The starting design was a 64-residue helical minibinder directed against the protease production enhancer protein from Roseobacteraceae.

Target sequence: MLNLVKSPDADSLIRVAIIDDHLLFLQGISYVFDNCPLNLNVEKFTQATDFLQAVDQGSTYDVVITDLAMKQINGIALIGALRARSIGVQVIVLSASEDAMTRTNAEMIGAFCFVHKSDEEQVLLEAIQAAVQAGPLAGRSIQNGARRTMFAHDGTDTVVRPQLGPQQRRILSMMADGGTNKDIVKALSISENTVKTHAKIIYRELSVGSRAAAVQRARELALF

Starting binder sequence: SLEERLEALLRLLKRVKSPRARRRIIREILETALAIIEERRIREAAERLGIPVGEARRAFRRAR

Folding the sequences together gives this model.
């Protein structure tokens, strides 16, 4: 039984694009989509360039699912290409690899989440529903994603360091140790609203959309 | 073979009506498809590196 939150409008169509250069995988995952309770319209692409051409010609999607390890345009570059077009559609990365660097790079440029191809199919379906509910990225989140993908081409990169104050670093460290907002309130003698405000700044400065992503990004950058 | 297993699973899916059984078969279809893709990657890596396929396969599985 799928553990999904059902919409009151069960007939709402979810437009999905899925990009993976393995046709066999696209064929296999189609059985999952065709036999699930969600009302999906799925467009399948074996080439990221065909997907981007469809986008340039006016196609829109409620969620995009991409593999990372693709030959011509990898999934990180695909996310960046969407953001450079000022398109904030939520992107789910679906990959056979749990390489921490690859996951963090995708999250840094604004992927909604990362799903392993070996996870139960329910995990992907729940991610689709959550991504649709979250809605598209806007404003600064789109710009940060575009900027992060631009330097990978020329090899003369400058790593952009996040600017976090001492209190934000302490909050982030406590998050990494499993501290709840309530734990942080007590330990730092600040209000819950203040913790939430710092968390928003932390997420913005790390170019992430989740607490888990913020913690992972901070560990990679040795921010604490 | 993995391809023969995939064909058998596809034929079984056409006959099975139980939603629970269908979900299990679909999961096996997807797992089999992923195994085929992984085996192709292993064979390509072995060719590129000039090593026996068995050695490449062992390295892939240890890296998981």
């Amino acid at each position: 039984m799928l553990n999904l939150v059902k919409s009151p409008d069960a007939d709402s169509l979810i437009r999905v694009a899925i990009i993976d250069d393995h046709l066999l995988f696209l064929q296999g995952i189609s059985y999952v989509f065709d036999n699930c309770p969600l009302n999906l319209n799925v467009e399948k692409f074996t080439q990221a360039t065909d997907f981007l051409q469809a986008v340039d010609q006016g196609s829109t999607y409620d969620v995009v699912i991409t593999d990372l390890a693709m030959k011509q345009i990898n999934g990180i570059a695909l996310i960046g290409a969407l953001r450079a077009r000022s398109i904030g559609v939520q992107v789910i990365v679906l990959s056979a690899s749990e390489d921490a660097m690859t996951r963090t790079n995708a999250e840094m440029i604004g992927a909604f989440c990362f799903v392993h191809k070996s996870d139960e199919e329910q995990v992907l379906l729940e991610a689709i529903q959550a991504a649709v509910q979250a809605g598209p990225l806007a404003g600064r989140s789109i710009q940060n994603g575009a900027r992060r993908t631009m330097f990978a081409h020329d090899g003369t990169d400058t790593v952009v360091r996040p600017q976090l104050g001492p209190q934000q670093r302490r909050i982030l460290s406590m998050m990494a140790d499993g501290g709840t907002n309530k734990d942080i309130v007590k330990a730092l003698s600040i209000s819950e609203n203040t913790v939430k405000t710092h968390a928003k700044i932390i997420y913005r400065e790390l170019s992430v959309g989740s607490r888990a992503a913020a913690v992972q990004r901070a560990r990679e950058l040795a921010l604490f | 073979s993995l391809e023969e297993r995939l064909e058998a699973l596809l034929r079984l899916l056409k006959r099975v009506k139980s939603p629970r059984a269908r979900r299990r078969i679909i999961r096996e279809i997807l797992e089999t498809a992923l195994a085929i893709i992984e085996e192709r990657r292993i064979r390509e890596a072995a060719e590129r590196l000039g090593i026996p396929v068995g050695e490449a396969r062992r390295a892939f599985r240890r890296a998981r």

All structures and binding outcomes described here were computed, and none was measured in an assay.

Helix 2 of the binder supplied most of the interface. Its Ile26, Leu30, Ala33, Leu34, Ile36 and Ile37 covered a largely nonpolar target surface running from His22 to Asn35, with binder Arg22, Arg27 and Arg41 at the margins. From helix 1, Leu10 and Leu13 rested against target Tyr31. Each variant was compared with the template, meaning the best design up to that point.

## Variant 1: Leu10Asn

Leu10, in binder helix 1, lay against target Tyr31. The Leu10Asn variant was predicted to keep about the same affinity, and the template was unchanged. Asn10 formed a hydrogen bond to Tyr31, and a shift in pose brought binder Ile29 against the same ring. These contacts may have offset the loss of the leucine.

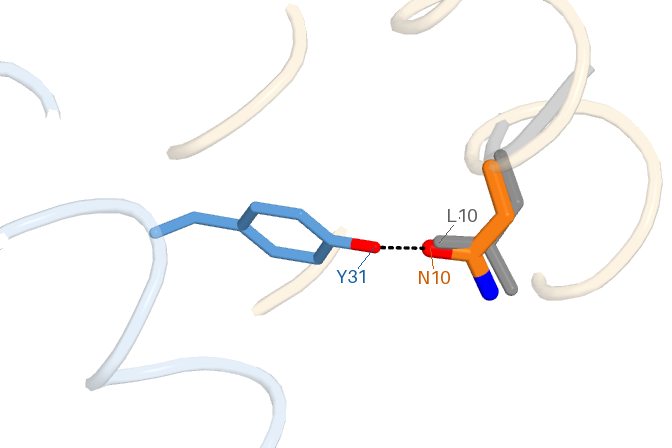
Leu10Asn beside target Tyr31, with the old side chain in gray, the new one in orange and the target residue in blue. Dashes in these pictures mark polar contacts in a single prediction; a bond that most other predictions lack is treated as absent in the text.

## Variant 2: Arg23Lys/Ile36Val

Both substitutions fell in binder helix 2, where Arg23 grazed target Glu121 and Ile36 contacted target Leu24. Relative to the template, Arg23Lys/Ile36Val made the design a poorer predicted binder and was set aside. The variant could not be placed reliably on the target. Both replacements preserved chemical character but shortened the side chain, so lost reach at either position may have mattered.

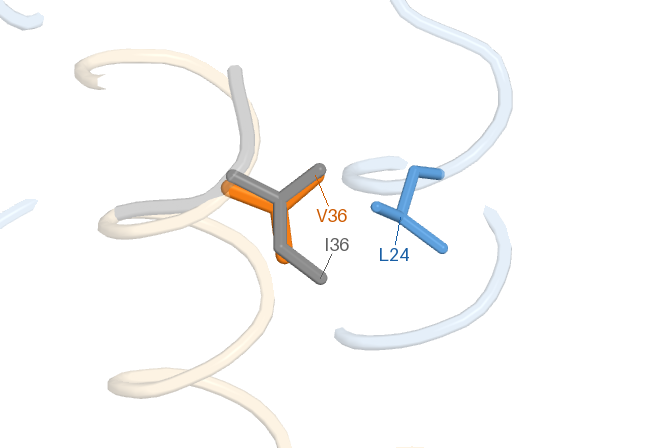
Ile36Val next to target Leu24.

## Variant 3: Leu34Glu

Leu34, in binder helix 2, sat against target Phe25 and Lys117. As a variant of the template, Leu34Glu was computed to be a weaker binder and was not retained. No dependable binding mode emerged. Although glutamate could in principle pair with the lysine, the cost of burying a charge beside Phe25 probably outweighed any such attraction.

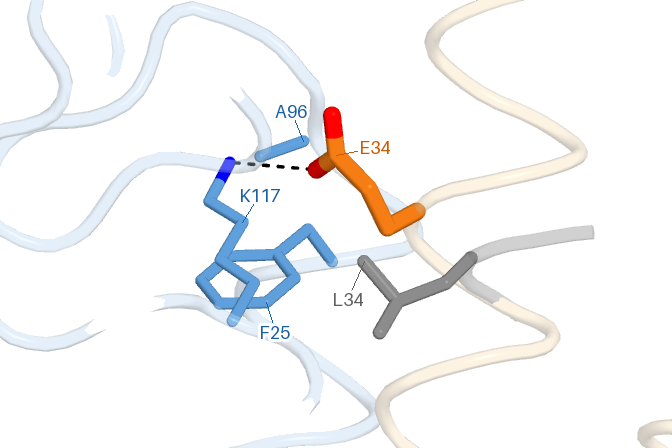
Leu34Glu with target Phe25, Ala96 and Lys117.

## Variant 4: Leu34Ile/Ile37His

Binder Leu34 contacted target Phe25 and Lys117, while Ile37, one turn along helix 2, met target His22 and Phe25. In models of the complex, Leu34Ile/Ile37His bound less favorably than the template and was dropped. Its placement was uncertain. Branching near the backbone at position 34, a polar ring at position 37, or both may have spoiled the fit around Phe25.

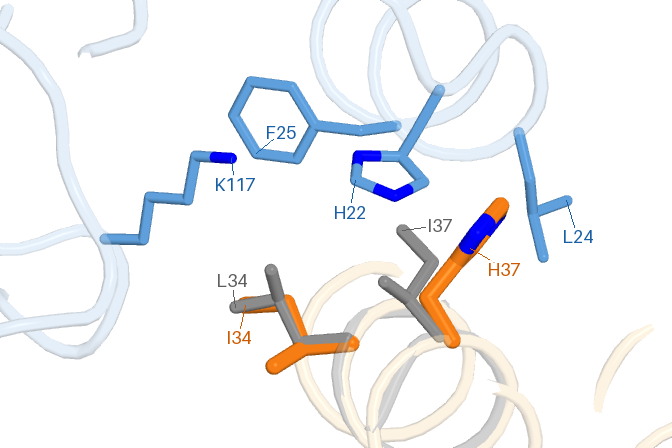
Leu34Ile/Ile37His with target His22, Leu24, Phe25 and Lys117.

## Variant 5: Arg41Glu

Arg41, in binder helix 2, lay close to target Lys117. The Arg41Glu variant gained predicted affinity and became the template. The pose shifted, and Glu41 formed a hydrogen bond to target His22. Reversing the charge probably helped by removing repulsion between two positive side chains while giving the histidine a polar partner.

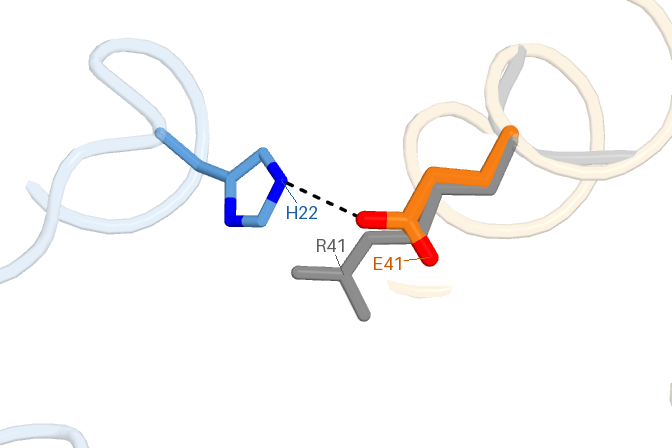
Arg41Glu beside target His22.

## Variant 6: Arg23Phe

Arg23, in binder helix 2, made only marginal contact with target Glu121. Compared with the template, Arg23Phe made the design a far poorer predicted binder and was discarded. The complex had no well-defined arrangement. An aromatic ring may suit the neighborhood of an acidic residue less well than a flexible cation, although so light a contact did not explain the size of the loss.

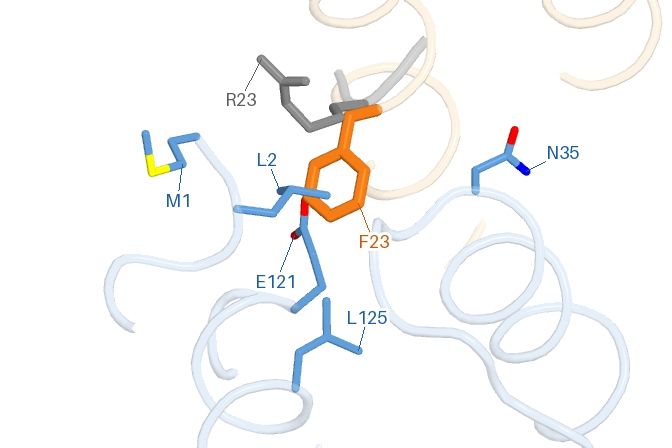
Arg23Phe with nearby target residues, including Asn35, Glu121 and Leu125.

## Variant 7: Ile29Met/Arg62Trp

Binder Ile29, in helix 2, brushed target Tyr31, whereas Arg62, in helix 3, had no persistent partner on the target. Ile29Met/Arg62Trp was predicted to be a much weaker binder than the template and was not carried forward. No trustworthy pose was obtained. Methionine may have disturbed packing near Tyr31, or the bulky tryptophan may have favored a competing arrangement, but the two effects could not be separated.

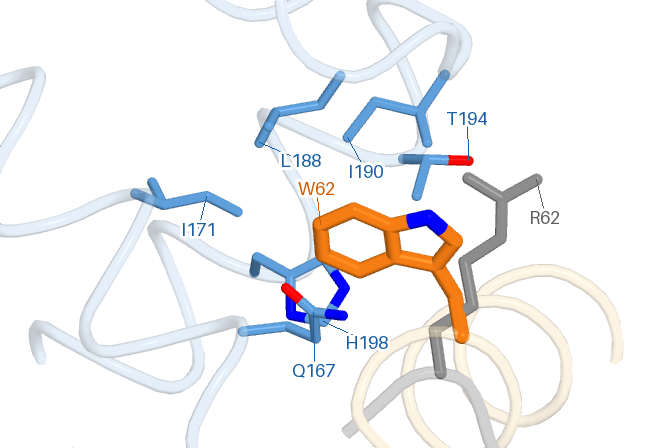
Arg62Trp with nearby target residues, including Ile171, Leu188, Ile190 and His198.

## Variant 8: Ala45Glu/Leu49Arg

Ala45 and Leu49 lay toward the end of binder helix 2, and neither touched the target consistently. In the modelled complex, Ala45Glu/Leu49Arg bound about as favorably as the template, which stayed in place. The pose moved, but neither new residue found a lasting partner. The charges were probably tolerated because they lay outside the binding surface.

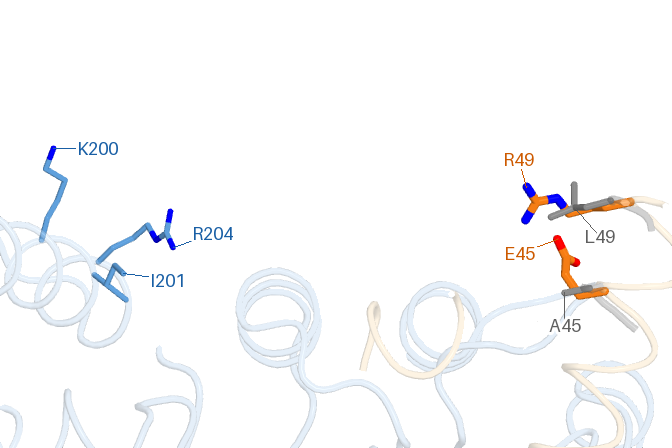
Ala45Glu/Leu49Arg with target Lys200, Ile201 and Arg204.

## Variant 9: Ile29Thr

Binder Ile29, with its glancing contact to target Tyr31, was here replaced alone. The Ile29Thr variant lost a large amount of predicted affinity and was rejected. Its position on the target was unresolved. Threonine is branched like isoleucine but smaller and more polar, suggesting that nonpolar bulk here supported the interface or the packing between the binder's helices. This sensitivity made Ile29Met a plausible, though unproven, contributor to the result of variant 7.

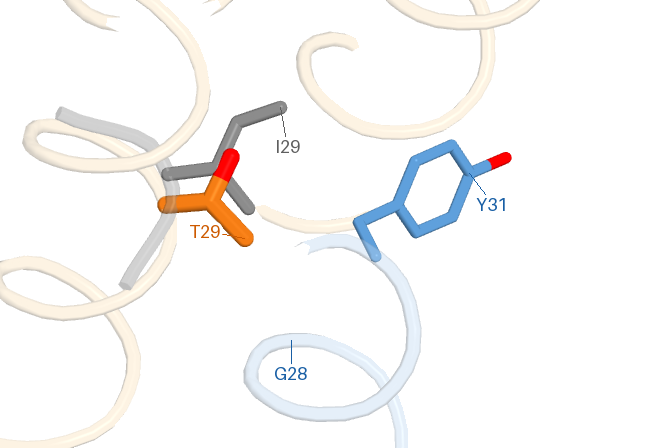
Ile29Thr near target Gly28 and Tyr31.

## Variant 10: Leu6Phe

Leu6, in binder helix 1, only just reached target Leu24. Relative to the template, Leu6Phe made the design a better predicted binder, and it was carried forward alongside Arg41Glu. With a change in pose, Phe6 settled against Leu24. The larger ring probably bridged a gap that leucine had left and buried more nonpolar surface.

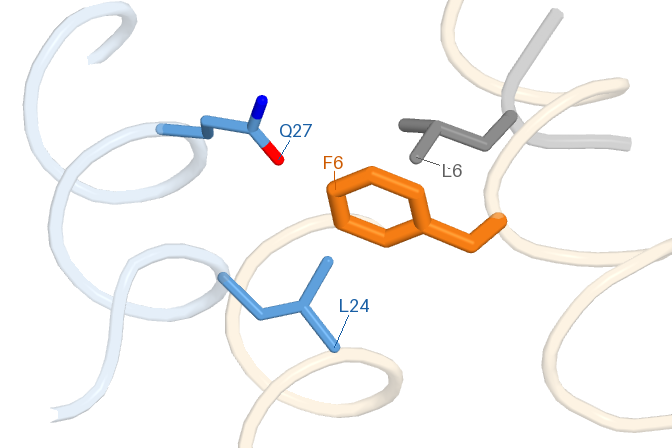
Leu6Phe with target Leu24 and Gln27.

## Variant 11: Arg64Glu

Arg64, the binder's last residue, lay beyond helix 3 and had no stable target contact. As a variant of the template, Arg64Glu was a weaker predicted binder and was not kept. The binder shifted, leaving Glu64 in slight contact with target Glu98. Repulsion between the two carboxylates may have contributed, although such a faint contact offered limited evidence.

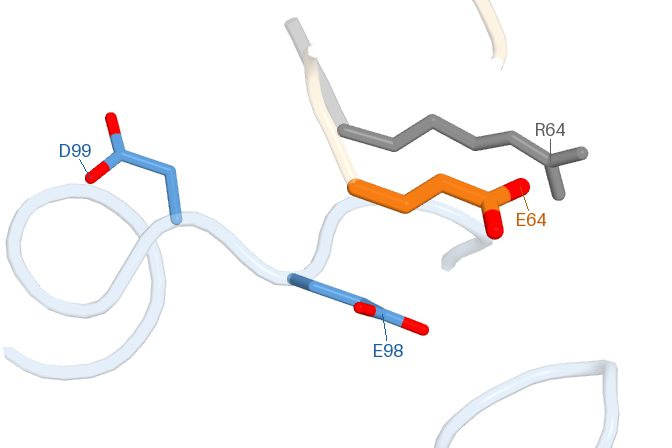
Arg64Glu near target Glu98 and Asp99.

## Variant 12: Leu34Met

Leu34, in binder helix 2, rested on target Phe25 and Lys117. In the computed complex, Leu34Met bound about as favorably as the template, so leucine was retained. Met34 preserved both contacts. Taken with Leu34Glu, this suggested that the site needed a nonpolar side chain, and that flexible methionine could fill much the same space as leucine.

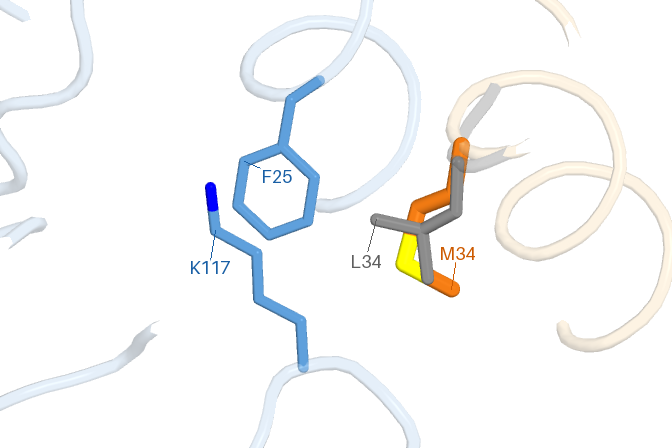
Leu34Met with target Phe25 and Lys117.

## Variant 13: Ile26Trp

Ile26, in binder helix 2, was nestled among target Tyr31, Val32 and Asn35. The Ile26Trp variant suffered a large loss of predicted affinity and was discarded. Modelling did not settle on a bound arrangement. The indole ring was probably too large for this site and may have held the binder away from the target helix.

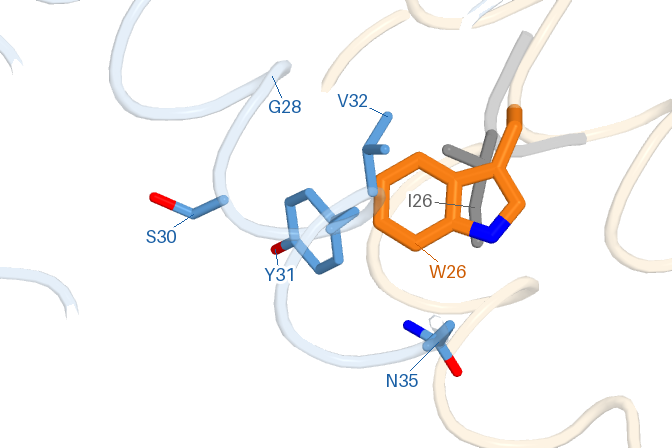
Ile26Trp with surrounding target residues, including Tyr31, Val32 and Asn35.

## Variant 14: Leu10Pro/Glu31Leu

Binder Leu10, in helix 1, contacted target Tyr31, while binder Glu31, in helix 2, made no sustained target contact. Relative to the template, Leu10Pro/Glu31Leu gave a better predicted binder, and both substitutions were adopted. Pro10 still lay against Tyr31, and Leu31 remained without a regular partner. In the shifted pose, binder Phe6 reached target Gly28, and binder Arg27 formed hydrogen bonds to the backbone of target Ser118 and Asp119. Proline usually strains a helix, so the benefit may have been indirect, arising from a reseating of the binder. Neither substitution could be credited alone.

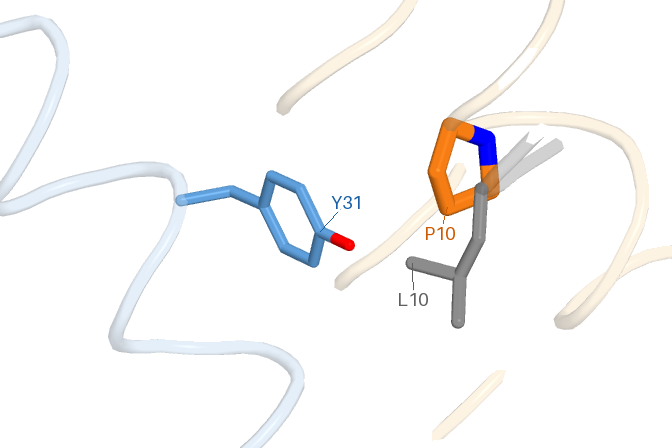
Leu10Pro beside target Tyr31.

## Variant 15: Ala63Arg

Ala63, at the end of binder helix 3, had no consistent contact with the target. Ala63Arg was predicted to be about as effective a binder as the template and was not adopted. Arg63 likewise found no partner, so the added size and charge were presumably accommodated in solvent.

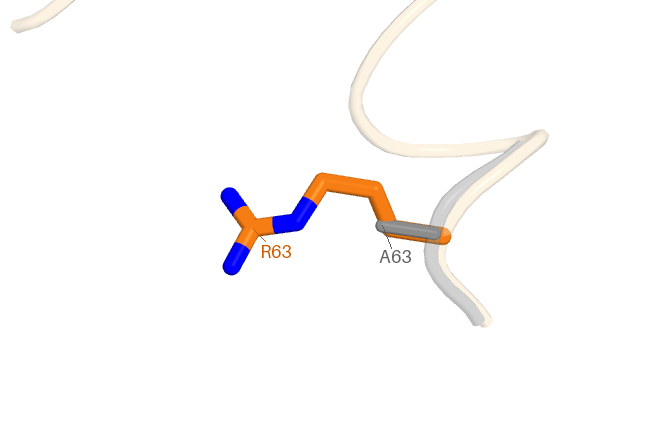
Ala63Arg, with no target residue near enough to be drawn.

## Variant 16: Glu55Arg

Glu55, in binder helix 3, did not steadily engage the target. In models of the complex, Glu55Arg bound about as favorably as the template, which was left unchanged. The pose altered, and Arg55 formed a salt bridge with target Asp183. Binder Arg48 also paired with target Asp177, binder Ala45 touched that same aspartate, and binder Leu49 met target Met174. The contacts did not explain the absence of a gain, although exposed salt bridges often do little more than repay the cost of displacing water.

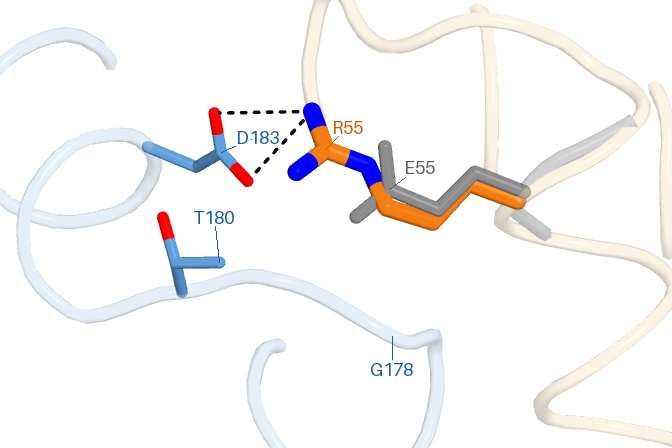
Glu55Arg with target Gly178, Thr180 and Asp183.

## Final design

The best design overall was variant 14, which carried Leu6Phe/Leu10Pro/Glu31Leu/Arg41Glu. It was predicted to bind far better than the starting design, and its interface was modelled with confidence.

Final binder sequence: SLEERFEALPRLLKRVKSPRARRRIIREILLTALAIIEEREIREAAERLGIPVGEARRAFRRAR

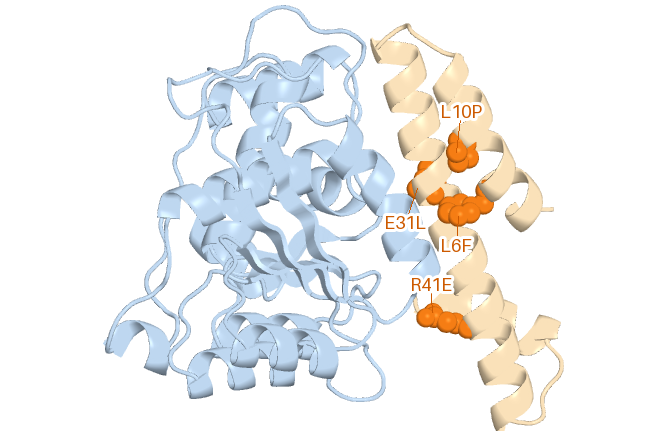
The whole final complex, with the target in pale blue, the binder in pale orange and the side chains that differ from the start as orange spheres.

## What the target wants from a binder

The predictions favored a closely fitted nonpolar face along the target helix spanning Leu24 to Asn35. On binder helix 2, this meant aliphatic side chains: Ile26 against target Tyr31 and Val32, Ile29 beside Tyr31, Leu30 over target Phe25, Gly28 and Ile29, and Ala33, Ile36 and Ile37 around target Leu24. Binder position 34 accepted leucine or methionine. Helix 1 added cover through Leu13 and an aromatic ring at position 6, while position 10 was more permissive.

At the margins, the models favored polar partners: binder Glu41 for target His22, Arg22 for target Asn35, and Arg27 for the target backbone at Ser118 and Asp119. They disfavored arginine at binder position 41, tryptophan at 26, threonine at 29, phenylalanine in place of Arg23, and glutamate at 34 or 64. Lightly contacting positions were therefore not always free to change, and the charged replacements at 45, 49, 55 and 63, away from the main site, brought no predicted advantage.